Refining an antibody against a Clostridium group-specific protein

A glutamate flanked by a threonine and a tyrosine marks this site on the target, a group-specific protein from Clostridium. The binder, an antibody Fv, meets that glutamate with its light chain (LC) and the tyrosine with its heavy chain (HC). All the complexes here are computer models, so every outcome is a prediction and nothing has been measured.

Target sequence: MMNSKNQGKMELLKRKSRRNNLIKELERYVKIPSDPLLEVGVNTDFCKRVFEEINLIGDKHKIQGSNNKDTIELSKDYLIEFIKSTSINKEFARLLFYREHEIEAVKVPINDVINNINSILEILRFIDGYADFILIDDNFSFGICIERTEYFYEFCSWGIK

Starting antibody: VH: EVKLDETGGGLVQPGRPMKLSCVASGFTFSDFYMNWVRQSPEKGLEWVAQIGNGGDDAETYYSDSVKGRFTISRDDSKSSVYLQMNNLRAEDMGIYYCTSSYEESHYWGQGTLVTVSA VL: DVVMTQTPLSLPVSLGDQASISCRSSQSFLYSSGSNFLHWYLQKPGQSPKLLIYKASKLYSGVPDRFSGSGSGTDFTLKISRVEAEDLGVYFCSQKYENKTTFGGGTKLEIK

Modelled complex:
């Protein structure tokens, strides 16, 4: 059994490996900019604030089908239609990726996300159910969010025409 | 006022069946997910089964300990949920709660006791 | 199967104390924060459990603001800023993962 110091070092190395693998997955579909990841502490604070901002939105659009599979499919179709019909006046945003017990906010070109939305949703494992899509500006000037609850998906956006 | 009234508990011999019923009032029953949750001193709170909303398309889910033996069902016209329990075992004994939930609304009944005695 | 581990099992307090209860899941959500699926319940003596906090941090209707919840992934915490007599009982967390619900073993909040 490793002591607590060695266990902490091992977890940090595992996180670095997961981050590298995530970037490699994304490079197939998006042009990764320089400095695409935040330092771990900064990333934690950013993600915490993301959920605080989302929670301030009172009325969200609920998407529910006749069963779980239908709910997932309707929500996927809604998100894809929304994203493809939207005009965003920014080049980059952060897309949240859940890996193990960590959330990584990866800087991505918005146009690449739009053009490869089906592949991005596959990397997020959206069709597997119980996965979120969260695309947010670094300064929180806009966001496009769809989150799974026990019953349905909740969609919200701000700063979007 | 919300009410969930469980009935059907009692003493049953191992291997025999028992059916629990729960009648709901005070909310739009057809919108809610319904569950059975049991409580025993040895295992604490243990989720048993869930049936979703969606009428004829309602999905059911079971804990591994009861799958294949228990069947959850609902009748929205009677605002009722049922638990058919077959081949009862000693480990199935406890207080069975009917619960309902949707969004921010979560309700629990008072429970019905199931005793399995050899 | 998911295992929900609560600590402490028993928490003796004096009225007015701050209390903190931890819940840890053996299974992290791979594709979400997990917060939407984590709830806290209070069971008072002789009663059925009642919801206190849903989605990890949101207070259920009628629950006083001295209660708060936090956490994500595998580690979640319920806090009471000032314990009152009506807060005594057994606290349970629950997590829904892949359509199955698992309860924690409970934490008994009691007067020392």
């Amino acid at each position: 059994m490793m002591n607590s110091k060695n266990q902490g070092k091992m977890e940090l190395l595992k996180r670095k490996s997961r981050r590298n693998n995530l970037i490699k997955e994304l490079e197939r579909y998006v042009k990764i900019p320089s400095d695409p990841l935040l330092e771990v502490g900064v990333n934690t604070d950013f993600c915490k604030r993301v959920f605080e901002e989302i929670n301030l939105i009172g009325d969200k659009h609920k998407i529910q089908g006749s069963n779980n599979k239908d709910t997932i499919e309707l929500s996927k179709d809604y998100l894809i239609e929304f994203i493809k019909s939207t005009s965003i006046n920014k080049e980059f945003a952060r897309l949240l990726f859940y890996r193990e017990h960590e959330i990584e906010a990866v800087k991505v070109p918005i146009n690449d996300v739009i053009n490869n939305i089906n592949s991005i949703l596959e990397i997020l494992r959206f069709i597997d159910g119980y996965a979120d899509f969260i695309l947010i500006d670094d300064n929180f000037s806009f966001g496009i969010c769809i989150e799974r609850t026990e019953y349905f998906y909740e969609f919200c956006s701000w700063g979007i025409k | 006022e919300v009410k969930l009234d469980e009935t059907g508990g009692g003493l049953v011999q191992p291997g025999r069946p028992m059916k629990l019923s729960c009648v709901a009032s005070g909310f739009t029953f057809s919108d809610f997910y319904m569950n059975w949750v049991r409580q025993s001193p040895e295992k604490g709170l243990e989720w048993v089964a869930q049936i979703g909303n969606g009428g004829d398309d309602a999905e059911t889910y079971y804990s591994d300990s009861v799958k294949g033996r228990f069947t959850i069902s609902r009748d929205d016209s009677k605002s009722s949920v049922y638990l058919q329990m077959n081949n009862l075992r000693a480990e199935d004994m406890g207080i069975y709660y009917c619960t309902s939930s949707y969004e921010e609304s979560h309700y629990w009944g008072q429970g019905t006791l199931v005793t399995v005695s050899a | 199967d998911v295992v929900m581990t609560q600590t402490p099992l028993s928490l003796p307090v004096s009225l007015g104390d701050q209390a903190s209860i931890s819940c840890r899941s053996s299974q992290s959500f791979l594709y979400s924060s997990g917060s939407n699926f984590l709830h806290w319940y209070l069971q008072k003596p002789g009663q059925s459990p009642k919801l206190l906090i849903y989605k990890a941090s949101k207070l259920y209707s009628g629950v006083p603001d001295r209660f708060s919840g936090s956490g994500s992934g595998t580690d979640f915490t319920l806090k009471i800023s000032r314990v009152e007599a009506e807060d005594l009982g057994v606290y349970f967390c629950s997590q829904k993962y892949e359509n199955k619900t698992t309860f924690g073993g409970g934490t008994k909040l009691e007067i020392k």

Numbering runs sequentially along each chain, without an antibody numbering scheme. Binder residues carry HC or LC; all others, including that glutamate, E150, belong to the target. Each trial is compared with the working design, the best so far, which is initially the starting antibody.

What happens with HC G54Y in CDR-H2?

Prediction: The substitution is harmless but brings no gain, and it is not kept. The glycine only grazes S66, while the tyrosine lies against G65, S66 and N67 and hydrogen-bonds to Q64 and the G65 backbone. These additions do not explain the unchanged ranking.

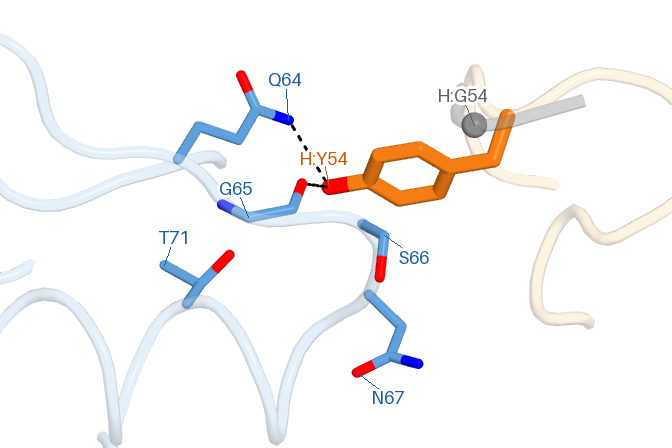
HC G54Y near Q64, G65, S66 and N67, with the old residue gray, the new one orange and the target's residues blue. These views use one predicted model apiece and draw its polar contacts as dashes; some don't hold up in repeat predictions, and the text doesn't count them.

How does the design fare with HC E59Y and LC S32F together?

Prediction: It ranks far worse, with no reliable binding pose. HC E59, in CDR-H2, rests against N67 and N68 and hydrogen-bonds to the N68 backbone. LC S32, in CDR-L1, brushes Y98, Y130 and D132. Either new ring might crowd the interface, but their effects cannot be separated.

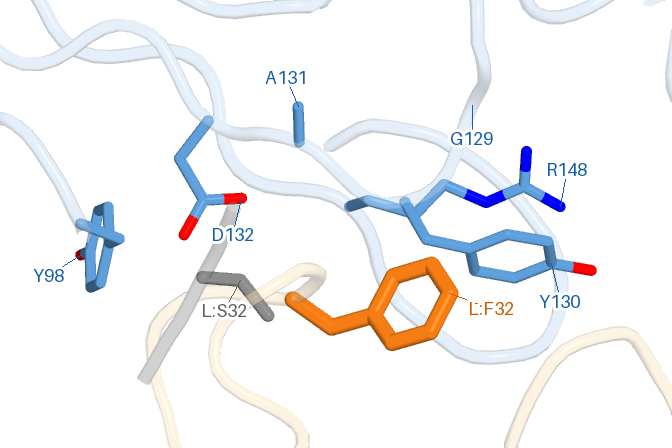
LC S32F, overlaid on the earlier pose, near Y98, Y130 and D132.

What does LC K100Y do in CDR-L3?

Prediction: It causes a large loss, and the model cannot place the antibody confidently. The lysine has no consistent contact with the target, so contacts offer no explanation. An effect on the loop's own shape is possible.

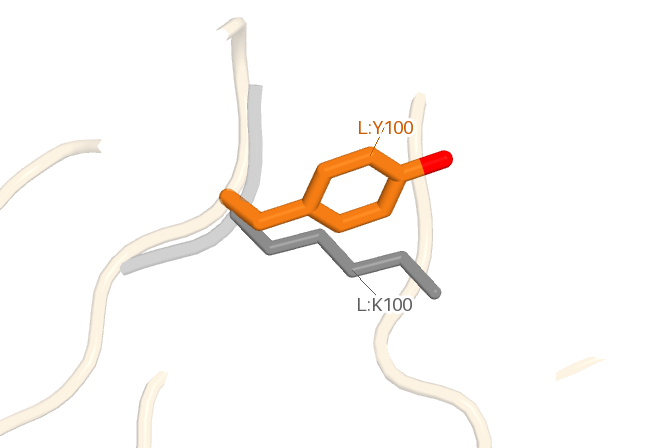
LC K100Y, overlaid on the earlier pose, with no target residue near enough to draw.

What follows from LC Y31S in CDR-L1?

Prediction: The ranking is about the same, and the tyrosine stays. Its ring lies against R125 and A131, and its backbone hydrogen-bonds to that of D132; serine only skims D132 and R148. Elsewhere, LC S32 gains hydrogen bonds to D132 and E147, and HC D57 a backbone bond to N67, while heavy-chain contacts with Q64, F152 and K62 are lost. The gains may offset the losses.

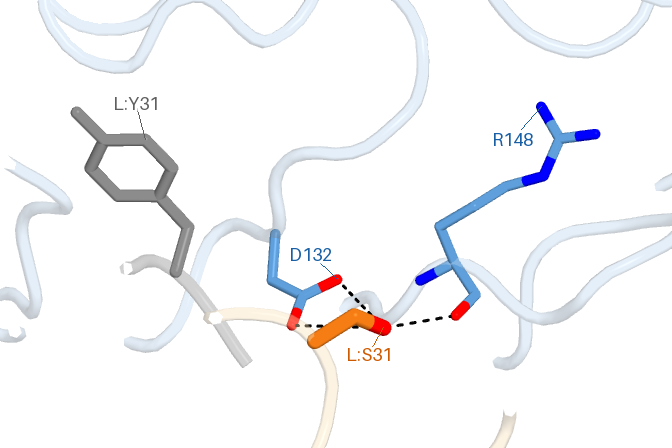
LC Y31S near D132 and R148, with the old binder overlaid on the new pose.

What about combining HC Y102G with LC N36D?

Prediction: The pair is very harmful, leaving no dependable pose. HC Y102, in CDR-H3, hydrogen-bonds to Q64 and sits against Y151 and F152, which calls for a side chain that glycine lacks. LC N36, in CDR-L1, hydrogen-bonds to the R148 backbone, and aspartate cannot donate such a bond as asparagine can. Either change could be responsible.

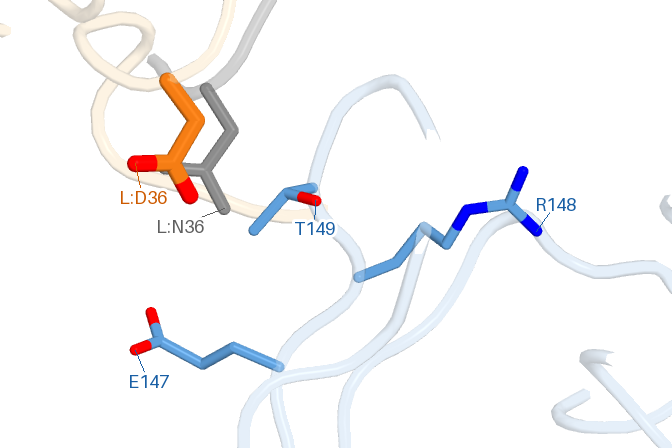
LC N36D beside E147, R148 and T149.

How do LC S28T and LC F37I, both in CDR-L1, affect the design?

Prediction: Predicted affinity decreases. LC S28 rests on H101, whereas threonine only brushes it and E100. LC F37 spans Y130, R148, T149 and E150, but isoleucine keeps only T149. Hydrogen bonds from HC N53 to Q64 and LC N36 to R148 disappear, as does the HC Y102 contact with F152. New packing against Q64 and F51 apparently falls short of compensating.

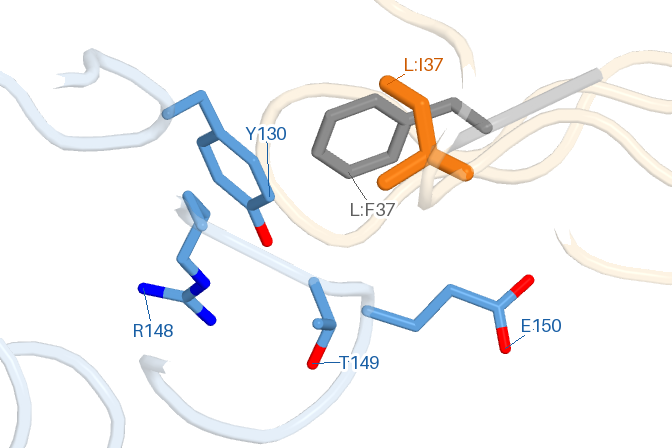
LC F37I among Y130, R148, T149 and E150.

What comes of HC G54L, LC S28A and LC K96H together?

Prediction: The variant is a far poorer predicted binder, with no trustworthy pose. The original residues lie by S66, H101 and E150, respectively. Since HC position 54 tolerates tyrosine, bulk alone there seems an unlikely cause. Replacing the CDR-L3 lysine with a mostly neutral histidine next to acidic E150 is a plausible one, though no substitution is isolated.

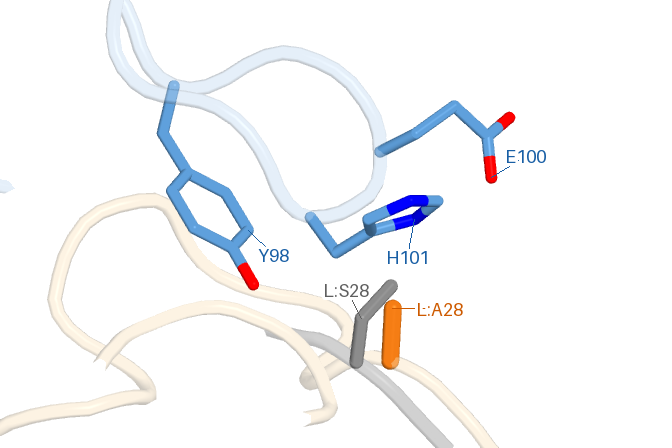
LC S28A near Y98, E100 and H101.

What is the effect of HC S101I in CDR-H3?

Prediction: The design ranks much worse, and its pose becomes uncertain. The serine hydrogen-bonds to Y151. Isoleucine has no hydroxyl and adds branched bulk, suggesting that this spot suits a small polar side chain.

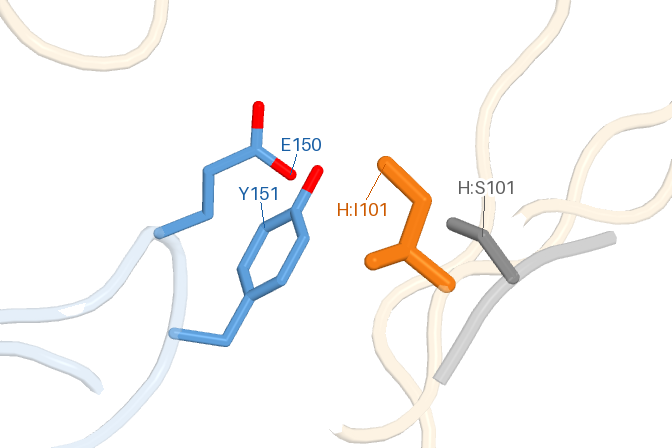
HC S101I beside E150 and Y151.

How does the combination of HC Y33F, LC S28G and LC F29H fare?

Prediction: It gives a gain and becomes the working design. In CDR-H1, phenylalanine lies against Y151 as tyrosine does, so the hydroxyl appears dispensable. In CDR-L1, glycine gives up the contact with H101, and histidine grazes E100 just as the old ring does. LC N36 newly rests on T149. These modest shifts do not clearly explain the gain or assign it to one substitution.

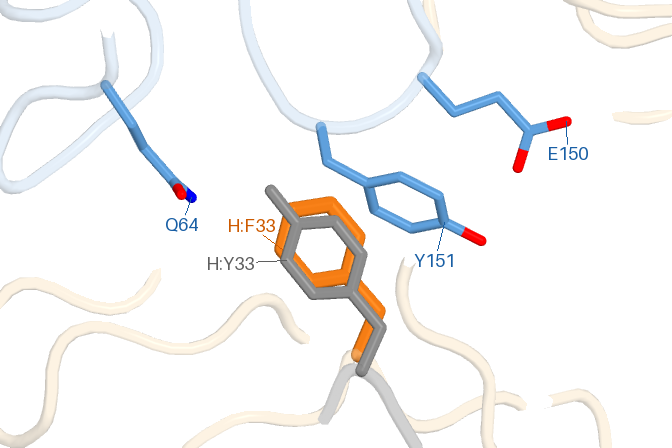
HC Y33F near Q64, E150 and Y151.

What does HC E103D do in CDR-H3?

Prediction: It is helpful and joins the working design. Aspartate preserves the salt bridge with K62 and the contact with F152, although it no longer lies against K62 and sits near the like charge of E154. A shorter, less flexible acid may hold the bridge at a lower entropic cost, but the contacts alone do not show why it is favored.

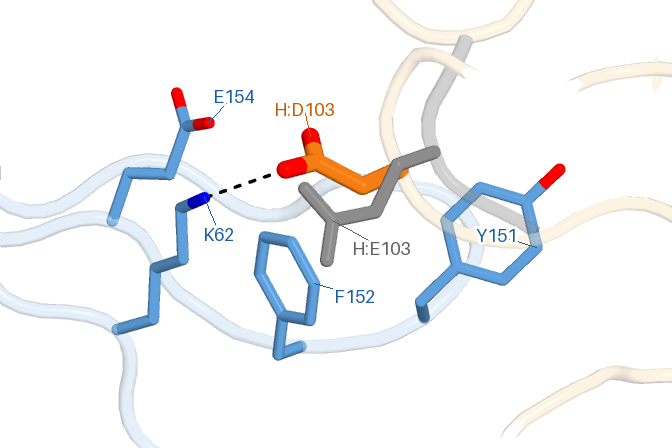
HC E103D with K62, F152 and E154.

What happens when LC F37I is made alone?

Prediction: Predicted affinity falls, so phenylalanine is retained. Of the ring's neighbors, Y130, R148, T149 and E150, isoleucine packs only against E150. Together with the earlier pair, this suggests that a broad, flat ring covers the patch better than a branched aliphatic group.

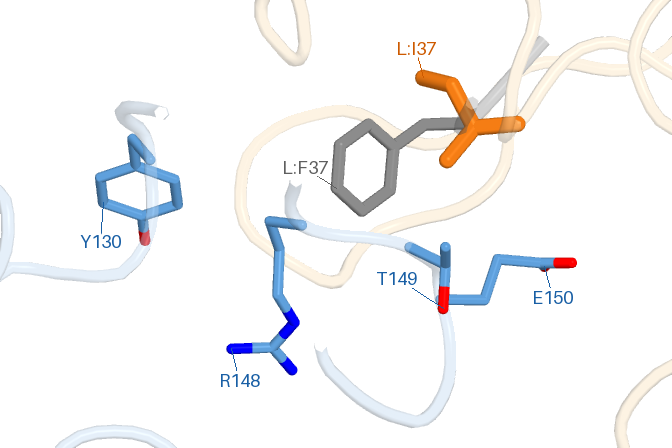
LC F37I with Y130, R148, T149 and E150.

How does LC N99D in CDR-L3 compare?

Prediction: The ranking is essentially unchanged, and asparagine remains. It hydrogen-bonds to Y130 and rests against it, while aspartate makes only glancing contact. That interaction seems to contribute little.

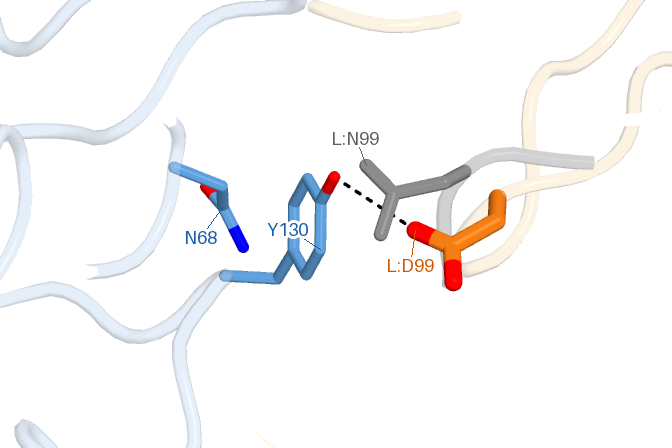
LC N99D near N68 and Y130.

What results from HC Y102H?

Prediction: This is a poorer predicted binder. In the working design, the tyrosine hydrogen-bonds to Q64 and nestles against Q64, Y151 and F152. Histidine hardly reaches them, and HC N53 also loses its bond to Q64. The position probably needs tyrosine's length, consistent with the loss in the variant containing glycine here.

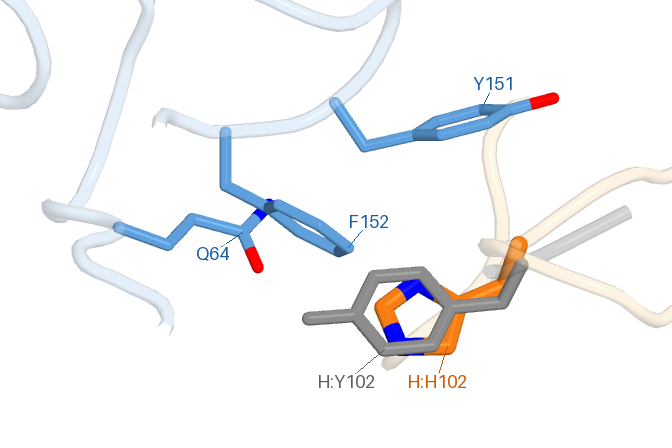
HC Y102H beside Q64, Y151 and F152.

What do HC E59D and LC L30Y do together?

Prediction: Predicted affinity increases, and both are carried forward. Aspartate keeps the N67 contact and the hydrogen bond to the N68 backbone, though it stops packing against N68. Nearby, HC D57 gains a backbone hydrogen bond to N67. In CDR-L1, leucine only skims Y98, while tyrosine settles against E100. A closer CDR-H2 fit, the added ring contact or both could account for the gain.

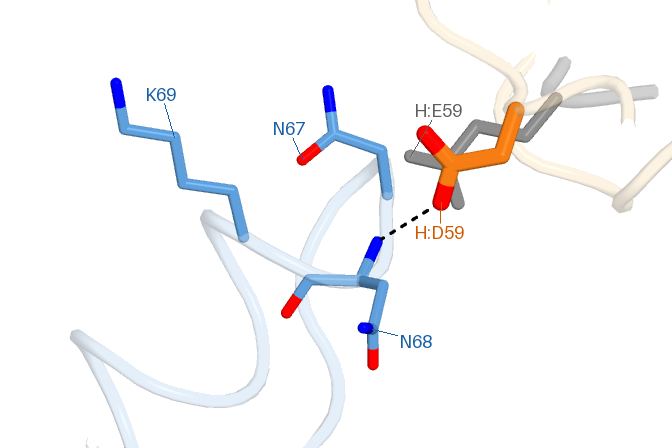
HC E59D beside N67, N68 and K69.

How do HC F33L and LC Y30M compare with the working design?

Prediction: The pair ranks worse and is dropped. Leucine still meets Y151, but without an aromatic face. Methionine loses the packing against E100 and only brushes Y98 and R99. HC D59 stops resting on N67, while LC K96 gains a salt bridge with E150. Losing either ring may outweigh that bridge.

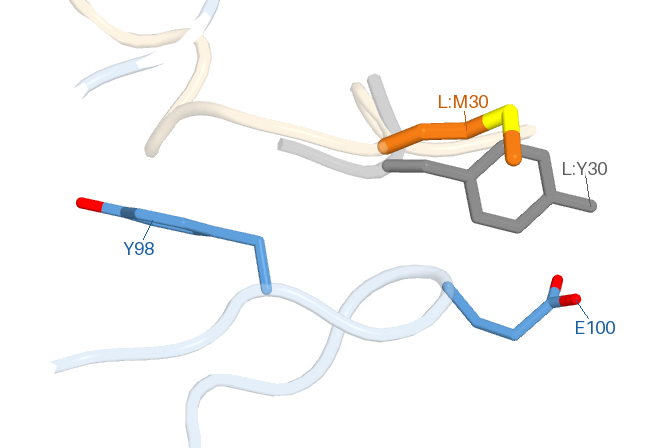
LC Y30M near Y98 and E100.

The best design overall carries HC Y33F, E59D and E103D with LC S28G, F29H and L30Y. It ranks far better than the start, and its interface is modeled with confidence.

Final antibody: VH: EVKLDETGGGLVQPGRPMKLSCVASGFTFSDFFMNWVRQSPEKGLEWVAQIGNGGDDADTYYSDSVKGRFTISRDDSKSSVYLQMNNLRAEDMGIYYCTSSYDESHYWGQGTLVTVSA VL: DVVMTQTPLSLPVSLGDQASISCRSSQGHYYSSGSNFLHWYLQKPGQSPKLLIYKASKLYSGVPDRFSGSGSGTDFTLKISRVEAEDLGVYFCSQKYENKTTFGGGTKLEIK

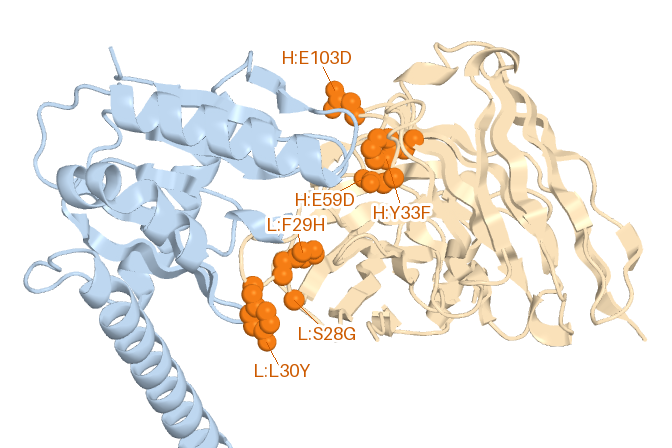
The final complex, with the target pale blue, the binder pale orange and the side chains that differ from the start as orange spheres.

What does this target want from a binder?

The predictions favor close coverage of the stretch from R148 to F152. Single substitutions support a phenylalanine at LC 37, a small polar serine at HC 101 for Y151, a tyrosine at HC 102 reaching Q64, Y151 and F152, and a short acid at HC 103 for K62. Combined substitutions point, less certainly, to phenylalanine at HC 33, aspartate at HC 59 and tyrosine at LC 30. The model also places LC H39 and LC K96 against E150, LC K55 in a salt bridge with E154, and LC N36 at the R148 backbone, though none is tested alone.

The predictions argue against isoleucine at LC 37 or HC 101, a shorter side chain at HC 102, and tyrosine at LC 100, even though the lysine there makes no steady contact. HC 54, LC 31 and LC 99 each tolerate the one substitution tried alone, so gaining or losing a contact does not by itself settle the predicted affinity.